Reshaping a nanobody against a CesT family chaperone

The target is a CesT family type III secretion system chaperone from Spartinivicinus: MVTLAALVDSLTKKLQISQWQISGDSTYQLDVDGSISLTLFTARQRVFIISAFGQLSDDLIDYPHQLARIYQLALLRASDYQDALITTDKKQMQLQRQLVLNGLTSDQFEAAISAQLNYADELLLIIQQSHSQKLTNSNVWFP

The starting binder is a nanobody of 113 residues: DVQLVESGGGLVQPGGSLRLSCAASESVFSLRAIAWYRQGPGEQRELVAVIYGDGFIDYADSVKGRFTISRDNAKNMVYLLMSNLRPEDTAVYYCNRSPNGPWGQGTQVTVSS

The two are predicted to dock like this:
Amino acid sequence: MVTLAALVDSLTKKLQISQWQISGDSTYQLDVDGSISLTLFTARQRVFIISAFGQLSDDLIDYPHQLARIYQLALLRASDYQDALITTDKKQMQLQRQLVLNGLTSDQFEAAISAQLNYADELLLIIQQSHSQKLTNSNVWFP
Amino acid sequence: DVQLVESGGGLVQPGGSLRLSCAASESVFSLRAIAWYRQGPGEQRELVAVIYGDGFIDYADSVKGRFTISRDNAKNMVYLLMSNLRPEDTAVYYCNRSPNGPWGQGTQVTVSS
């Protein structure tokens, strides 16, 4: 029977990771370049892979536009990614995926993490293209 | 903590080519996207090209068809091959994982006759 510890060990060696934070409940956490917090744990014979990242705007004008962009991306990528996208009360994004532990290989585990981080990077880049609507502001004119 | 170092810039004539290099000091993030940005005189920094961990690539419309981004994960290198260069491509070019910074010194590309 494969364990999360064995999967993490394999990933650690392959990617030369040195910074896992491990809690007493066998929860693994990694700070990916200070921009993505990756959390791994098991429950009910599943491995949970959770990335938390990004900061959505507090601006009442920019925030709805950011939401529209991330949901449009999620729709475009619906067949490509198996992750659930969540926005939190603290205006942070999360991607969540579950894998059945029984029969899970190290290659499948790595591929799932790679896909989730790739999706997170797409989301980070799309929200950082957010601009004020200068054209709307500059075109507002009344006699 | 991971540092990205740009190189390969220079002076080139219109229509010429250059290859920029982005070297990572650590191997850990072959899984992350790497992007090239540029900043021309008096302009804001703009995204030029991105290569994602899975190999997916996207380009700004202004460079599509002329620039090619690639990566060599074994060497921790990302490249930007710039062809058919125009004076409007003159800028300091930066590579980064995210527009959040910190930014390196970049590499100057000057396209001038």
């Amino acid at each position: 029977m494969v364990t999360l510890a064995a999967l993490v060990d394999s990933l650690t060696k392959k990617l030369q990771i040195s910074q896992w934070q491990i809690s007493g409940d066998s929860t693994y956490q990694l700070d990916v370049d200070g921009s993505i917090s990756l959390t791994l744990f098991t429950a009910r014979q599943r491995v949970f892979i959770i990335s938390a990242f990004g900061q959505l705007s507090d601006d009442l004008i920019d925030y709805p536009h950011q939401l529209a962009r991330i949901y449009q991306l999620a729709l475009l990528r619906a067949s490509d990614y198996q992750d659930a996208l969540i926005t939190t009360d603290k205006k942070q994004m999360q991607l969540q995926r579950q894998l059945v532990l029984n029969g899970l290989t190290s290659d499948q585990f790595e591929a799932a993490i790679s896909a989730q981080l790739n999706y997170a990077d797409e989301l980070l880049l799309i929200i950082q293209q957010s601009h004020s609507q200068k054209l709307t502001n500059s075109n507002v004119w009344f006699p | 903590d991971v540092q990205l170092v740009e190189s390969g810039g220079g002076l080139v004539q219109p229509g010429g080519s250059l290859r920029l290099s982005c070297a990572a000091s650590e191997s850990v993030f072959s899984l992350r996207a790497i992007a090239w940005y540029r900043q021309g005189p008096g302009e804001q920094r703009e995204l030029v090209a991105v290569i994602y961990g899975d190999g997916f690539i996207d380009y700004a419309d202004s460079v599509k068809g002329r620039f090619t981004i690639s990566r060599d994960n074994a060497k921790n290198m990302v490249y930007l091959l710039m062809s058919n260069l125009r004076p409007e491509d003159t800028a300091v070019y930066y590579c980064n994982r995210s527009p959040n910074g910190p930014w390196g010194q970049g590499t100057q590309v000057t396209v001038s006759s």

The site centers on a helical stretch of the target bearing N118, D121, E122 and L125, where the binder's Y52 rests. The binder's L31 sits against target L15, S114 and L117, while its R32 forms salt bridges with target D33 and D121. Numbering is sequential along each chain, not by an antibody scheme.

All structures and binding effects here are computed rather than measured. Each candidate is built on, and compared with, the best design so far, called the template.

In which direction does N100R push binding, given that N100 in CDR3 has no steady contact with the target? Sharply downward, the prediction says. No reliable pose emerges, so contacts cannot explain the loss, though a long, charged arginine may be hard to accommodate here. The starting design remains the template.

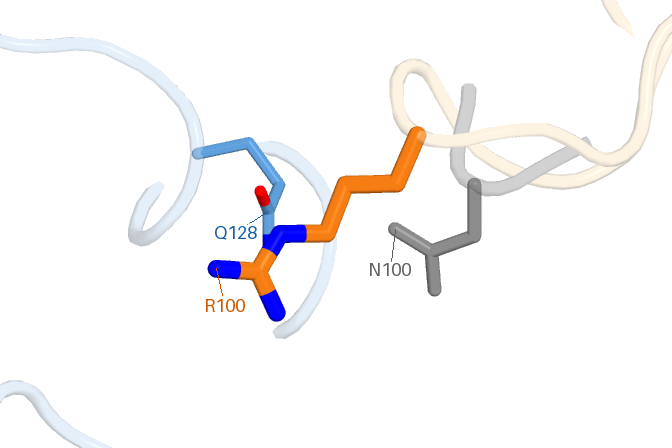
N100R near target Q128, with the old side chain in gray, the new one in orange and the target in blue. Only one of the repeated predictions is pictured each time, with dashes for its possible hydrogen bonds; some don't hold up in repeat predictions, and the text doesn't count them.

What does F29H+Y52D do to the strength of the complex? F29 in CDR1 has no stable partner, while Y52 in CDR2 lies against target N118, D121, E122 and L125. The pair is predicted to weaken it greatly and is dropped. The pose is uncertain, but aspartate would plausibly give up the ring's packing and be repelled by D121 and E122.

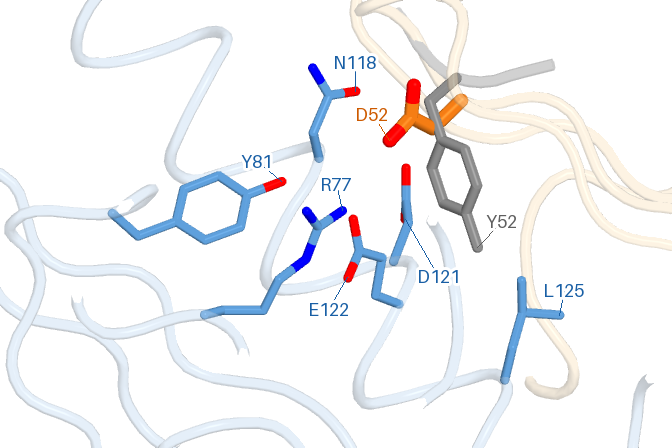
Y52D among target N118, D121, E122 and L125.

Does D54Q+P99T raise, lower or preserve binding? D54 in CDR2 hydrogen bonds to target N118, and P99 in CDR3 leans on target Q128. Predicted binding is preserved, and the template stays. Q54 only grazes the helix around N118, and T99 meets target S35. Binder S98 gains a hydrogen bond to target D121, while R32 and Y52 lose some packing, so gains and losses may cancel.

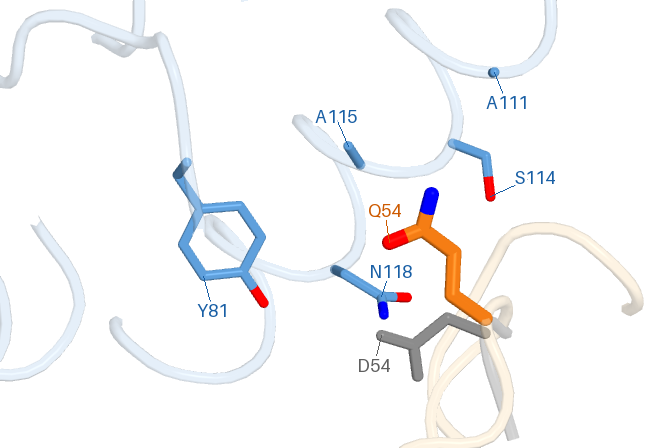
D54Q beside target A111, S114, A115 and N118.

Does S27L+F29R+Y52H improve recognition of the target? S27 in CDR1 brushes target L15 and Q16, F29 has no steady contact, and Y52 covers the central helix. No, predicted recognition worsens, and the changes are discarded. Without a dependable pose the cause is unclear, although the smaller, more polar histidine may cover the helix less well.

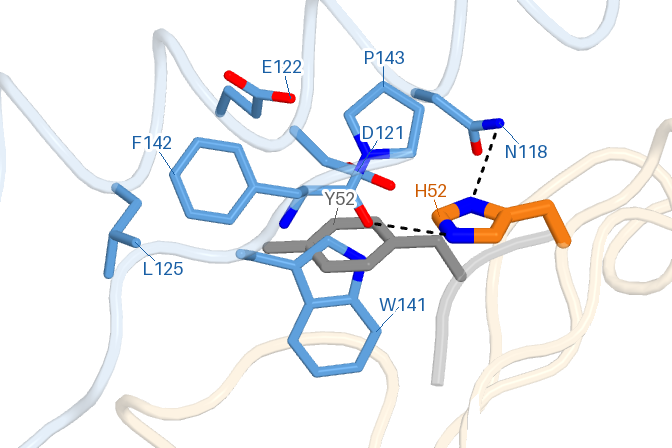
Y52H with target N118, D121, E122, L125 and W141.

Good or bad for binding: Y52F+F56R? Y52 sits on the central helix, and F56, also in CDR2, just reaches target R77. Very good, by prediction, and this candidate becomes the template. F52 keeps the packing on target D121, E122 and L125, while R56 forms a salt bridge with E122 despite lying near the positive R77. Shedding the hydroxyl may suit this surface, or the new charge may help, but the pair cannot tell us which.

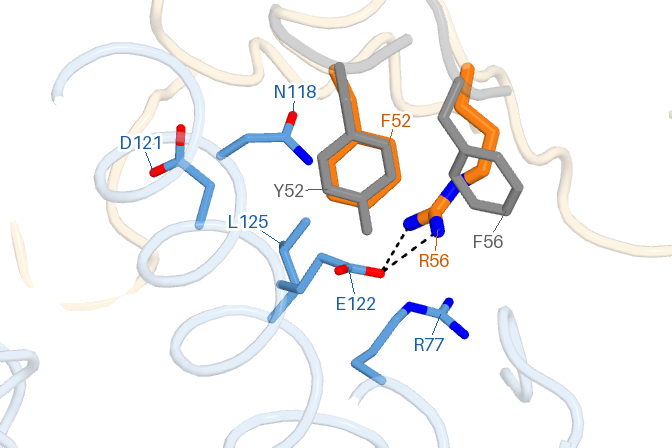
Y52F+F56R facing target R77, D121, E122 and L125.

In which direction does L31I push binding, with L31 in CDR1 resting on target L15 and L117? Downward in the prediction, so leucine stays. Isoleucine touches the same residues, which leaves the loss unexplained by contacts. Its branch near the backbone may fit the loop less comfortably.

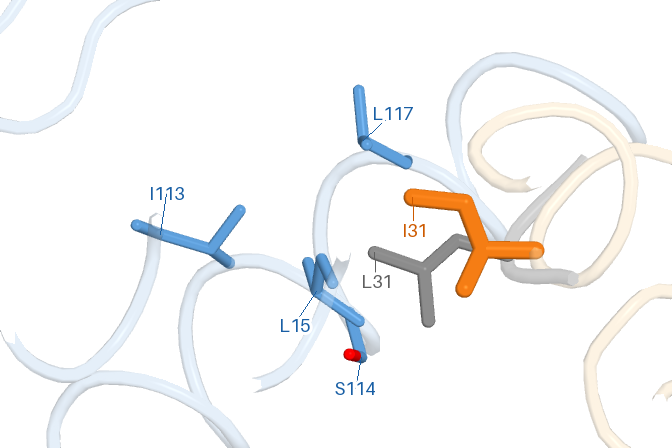
L31I beside target L15, I113, S114 and L117.

What does L31T+F52E+Y59F do to the strength of the complex? L31 touches target L15 and L117, F52 covers target D121, E122 and L125, and Y59 in CDR2 has no steady partner. The modelled complex is far weaker, with no trustworthy pose, and the candidate is dropped. As with Y52D, an acid facing acids is a likely suspect, though threonine may also sacrifice hydrophobic contact.

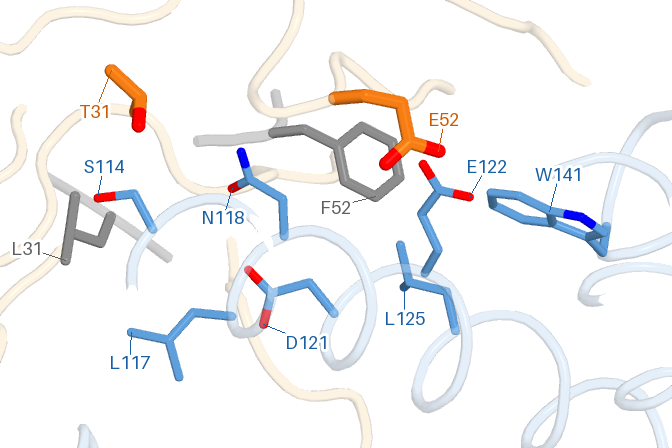
L31T+F52E with target L117, D121, E122 and L125.

Does P99G, which removes the proline lying against target Q128, raise, lower or preserve binding? It raises predicted binding and joins the template. Glycine itself hardly touches Q128, but the binder's S98 gains a backbone hydrogen bond to that residue, and its N100 settles against target L124. A more flexible backbone probably lets these neighbors reach the helix.

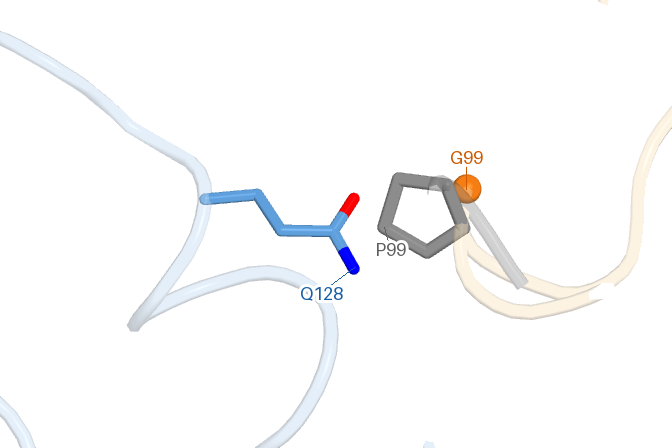
P99G next to target Q128.

Does E26M+G99P improve recognition? E26 in CDR1 has no lasting contact, and G99 skims target Q128. No, predicted recognition is about the same, and the template holds. M26 meets target D33, binder R97 bonds to the backbone of D33, and P99 rests on target L124. Binder S98 loses its hydrogen bonds to target D121 and Q128, so the gains around D33 may offset a cost of restoring proline.

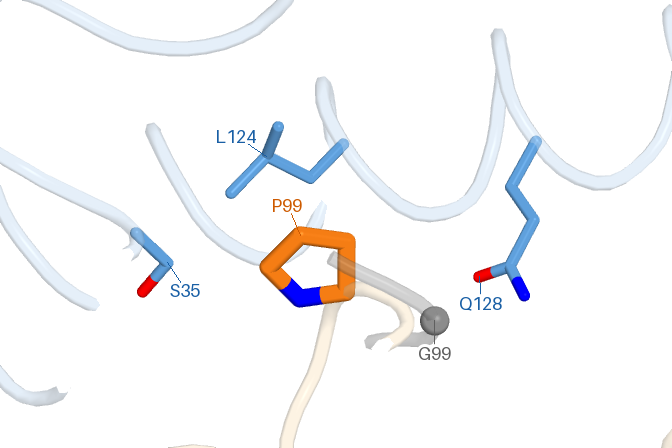
G99P near target S35, L124 and Q128.

Good or bad for binding: A33Q+D54N+G99E? A33 in CDR1 sits against target D121 with a backbone hydrogen bond, D54 bonds to target N118, and G99 lightly touches target Q128. Very bad, the prediction says, and none is kept. Q33 retains alanine's contacts, but N54 loses the hydrogen bonds to N118, and E99 still only grazes Q128. Binder S98 also lets go of target D121 and L125. The grip on the helix seems loosened, though no single change can be blamed.

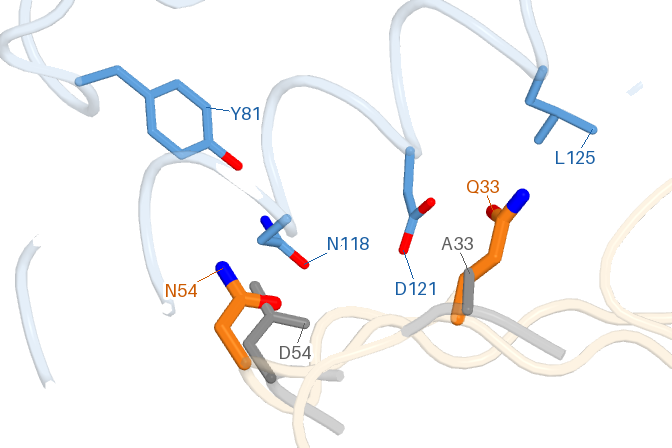
A33Q+D54N with target Y81, N118, D121 and L125.

In which direction does S98N push binding? This CDR3 serine hydrogen bonds to target D121, touches L125 and bonds through its backbone to Q128. Predicted binding moves downward, so serine stays. Asparagine keeps the L125 and Q128 contacts but bonds to the backbone of D121 instead, and binder V50 parts from L125. The larger side chain may crowd a spot sized for serine.

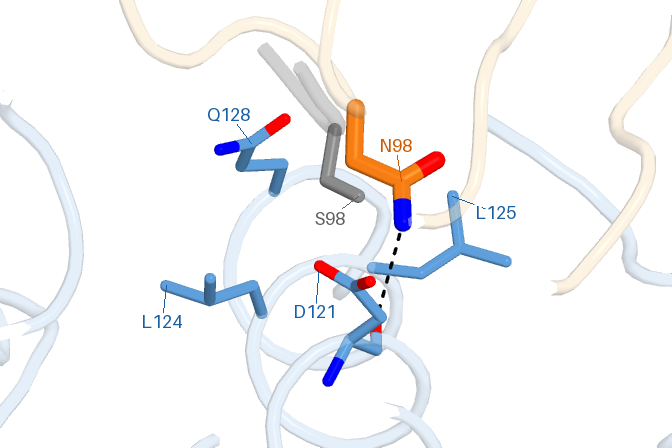
S98N among target D121, L124, L125 and Q128.

What does N100Q do to the strength of the complex, now that N100 lies against target S35 and L124? Nothing notable is predicted, and the template is unchanged. Glutamine keeps the same partners, suggesting room for a slightly longer amide but no reward for it.

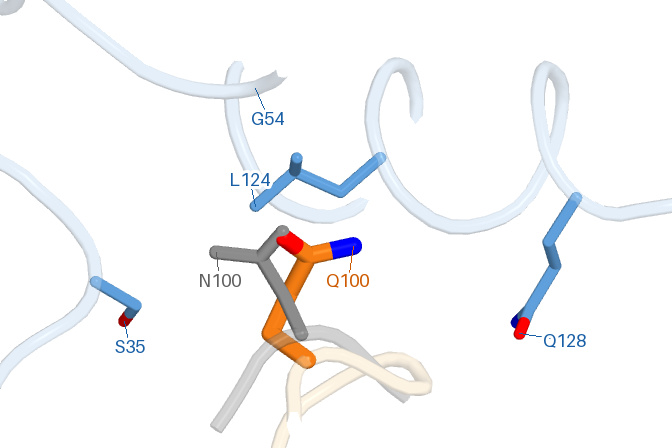
N100Q near target S35, L124 and Q128.

Does F29I+L31P+N100T raise, lower or preserve binding? F29 still lacks a steady contact, L31 touches target L15, S114 and L117, and N100 meets target S35 and L124. It raises predicted binding, and all three changes enter the template. I29 nestles among target L15, L30, I113 and L117, P31 has no steady contact, and T100 keeps L124. Binder V28 trades packing on target V32 for a backbone hydrogen bond to D33. Proline may reshape CDR1 so that isoleucine reaches the hydrophobic patch, but the credit belongs to the set.

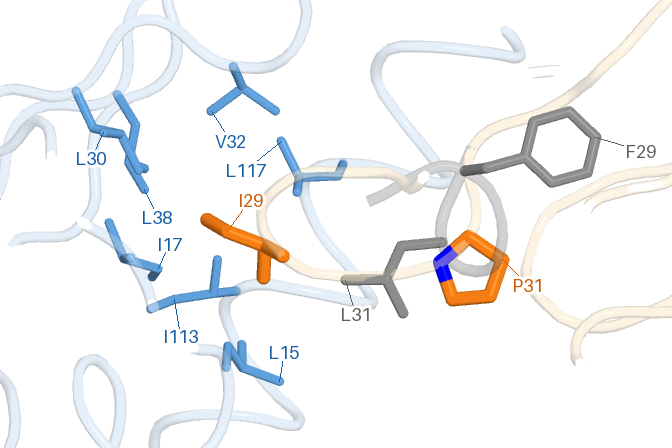
F29I+L31P by target L15, L30, I113 and L117, with the old binder overlaid on the new pose.

Does R56G+R97I improve recognition? R56 pairs with target E122 and hydrogen bonds to Y81, close to R77, while R97 in CDR3 forms a salt bridge with target D33. No, predicted recognition is essentially unaffected, and the template stays. Both salt bridges vanish, but I97 still touches D33, and binder S27 and R32 gain hydrogen bonds to target D33 and the V32 backbone, respectively. These may compensate.

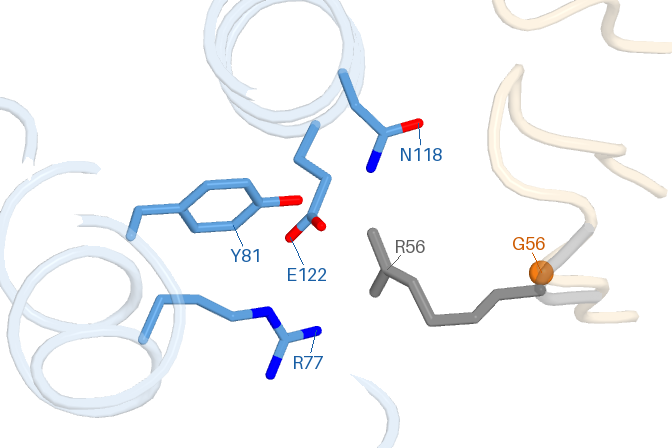
R56G with target R77, Y81, N118 and E122.

Good or bad for binding: R56N, which replaces only the arginine linked to target E122 and Y81? Neither, by prediction, so it is not adopted. Asparagine finds no steady partner, and binder R32 loses its packing on target D121. The E122 salt bridge looks dispensable here, perhaps because repulsion from target R77 offsets it.

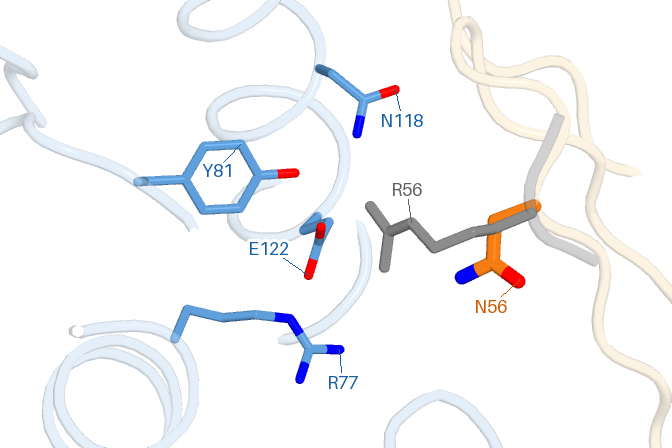
R56N beside target R77, Y81 and E122.

In which direction does Y59F push binding, given that Y59 has no regular contact with the target? Nowhere: predicted binding stays put, as does the template. Phenylalanine makes no steady contact either, so the hydroxyl probably matters little to the interface.

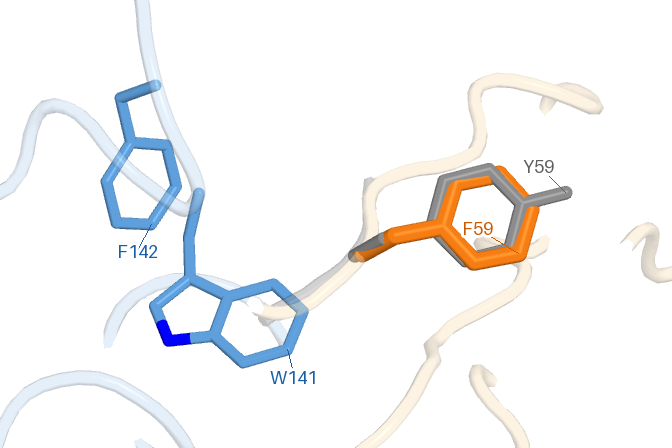
Y59F with target W141 and F142.

What does D54N+D58G+R97G do to the strength of the complex? D54 bonds to target N118, D58 in CDR2 brushes target N137 and W141, and R97 pairs with target D33. Nothing notable in the prediction, and the template holds. N54 keeps hold of N118 through a backbone hydrogen bond, G58 skims target W141 and P143, and G97 loses D33. Binder S27 again bonds to D33, possibly covering for the arginine.

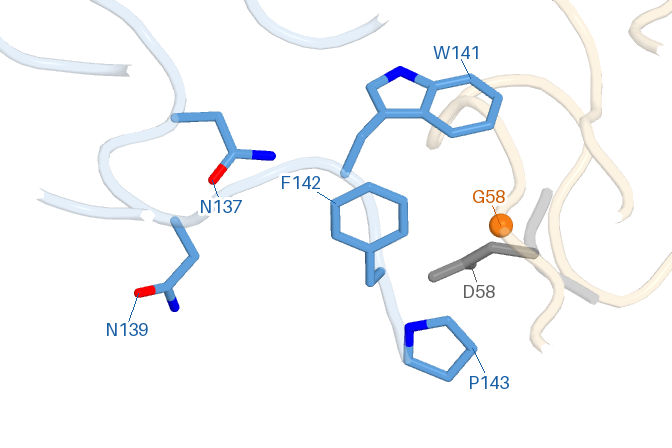
D58G near target N137, W141 and P143.

Does D58Q raise, lower or preserve binding, when D58 only just reaches target N137 and W141? Predicted binding is preserved, and the change is not kept. Q58 rests on W141 and binder Y37 on target Q128, while binder R32 loses packing on target D121. The exchange appears roughly even.

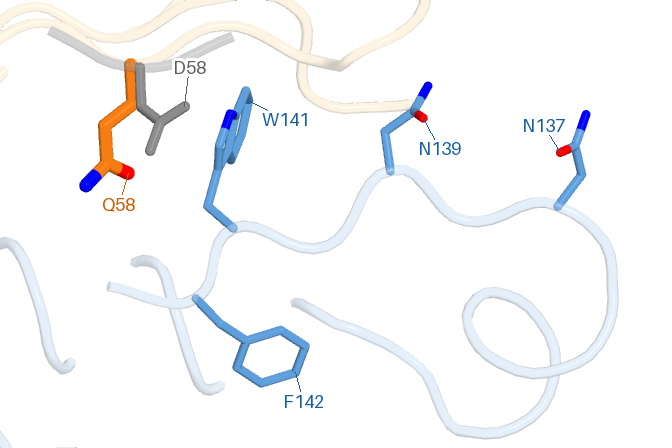
D58Q beside target N137, N139, W141 and F142.

The best design overall carries F29I+L31P+Y52F+F56R+P99G+N100T. It has a confidently modelled interface and is predicted to bind far better than the start: DVQLVESGGGLVQPGGSLRLSCAASESVISPRAIAWYRQGPGEQRELVAVIFGDGRIDYADSVKGRFTISRDNAKNMVYLLMSNLRPEDTAVYYCNRSGTGPWGQGTQVTVSS

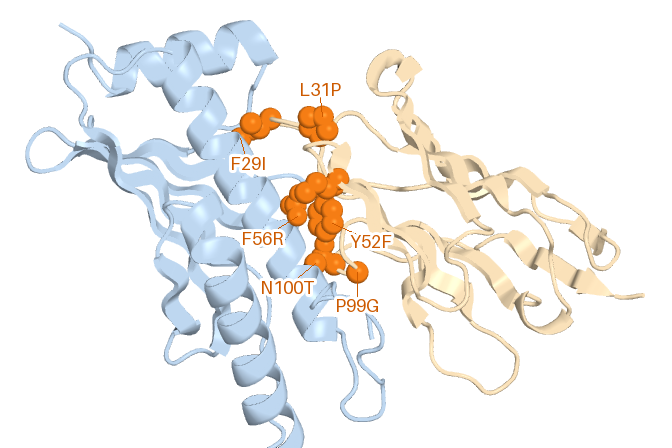
The final complex, with the target in pale blue, the binder in pale orange and side chains that differ from the start as orange spheres.

The predictions favor a binder that covers two parts of this target with hydrophobic side chains. Phenylalanine at binder position 52 lies across target D121, E122, L125 and W141. Isoleucine at 29, introduced together with P31 and T100, fills the patch at target L15, L30, I113 and L117. Polar contacts complete the fit: binder R32 bridges target D33 and D121, binder A33 bonds to D121, and binder G53 and D54 hold target N118, though none of these is changed alone. In CDR3, the predictions favor a small serine at 98, a flexible glycine at 99 and a modest, uncharged side chain at 100.

They disfavor arginine at 100, asparagine at 98 and isoleucine in place of a leucine at 31 that touches the patch. Acids or histidine at 52 are also best avoided, although each appears only alongside other changes. Binder positions 56, 58, 59 and 97 tolerate the replacements tried, a reminder that a salt bridge in a model need not add to predicted binding.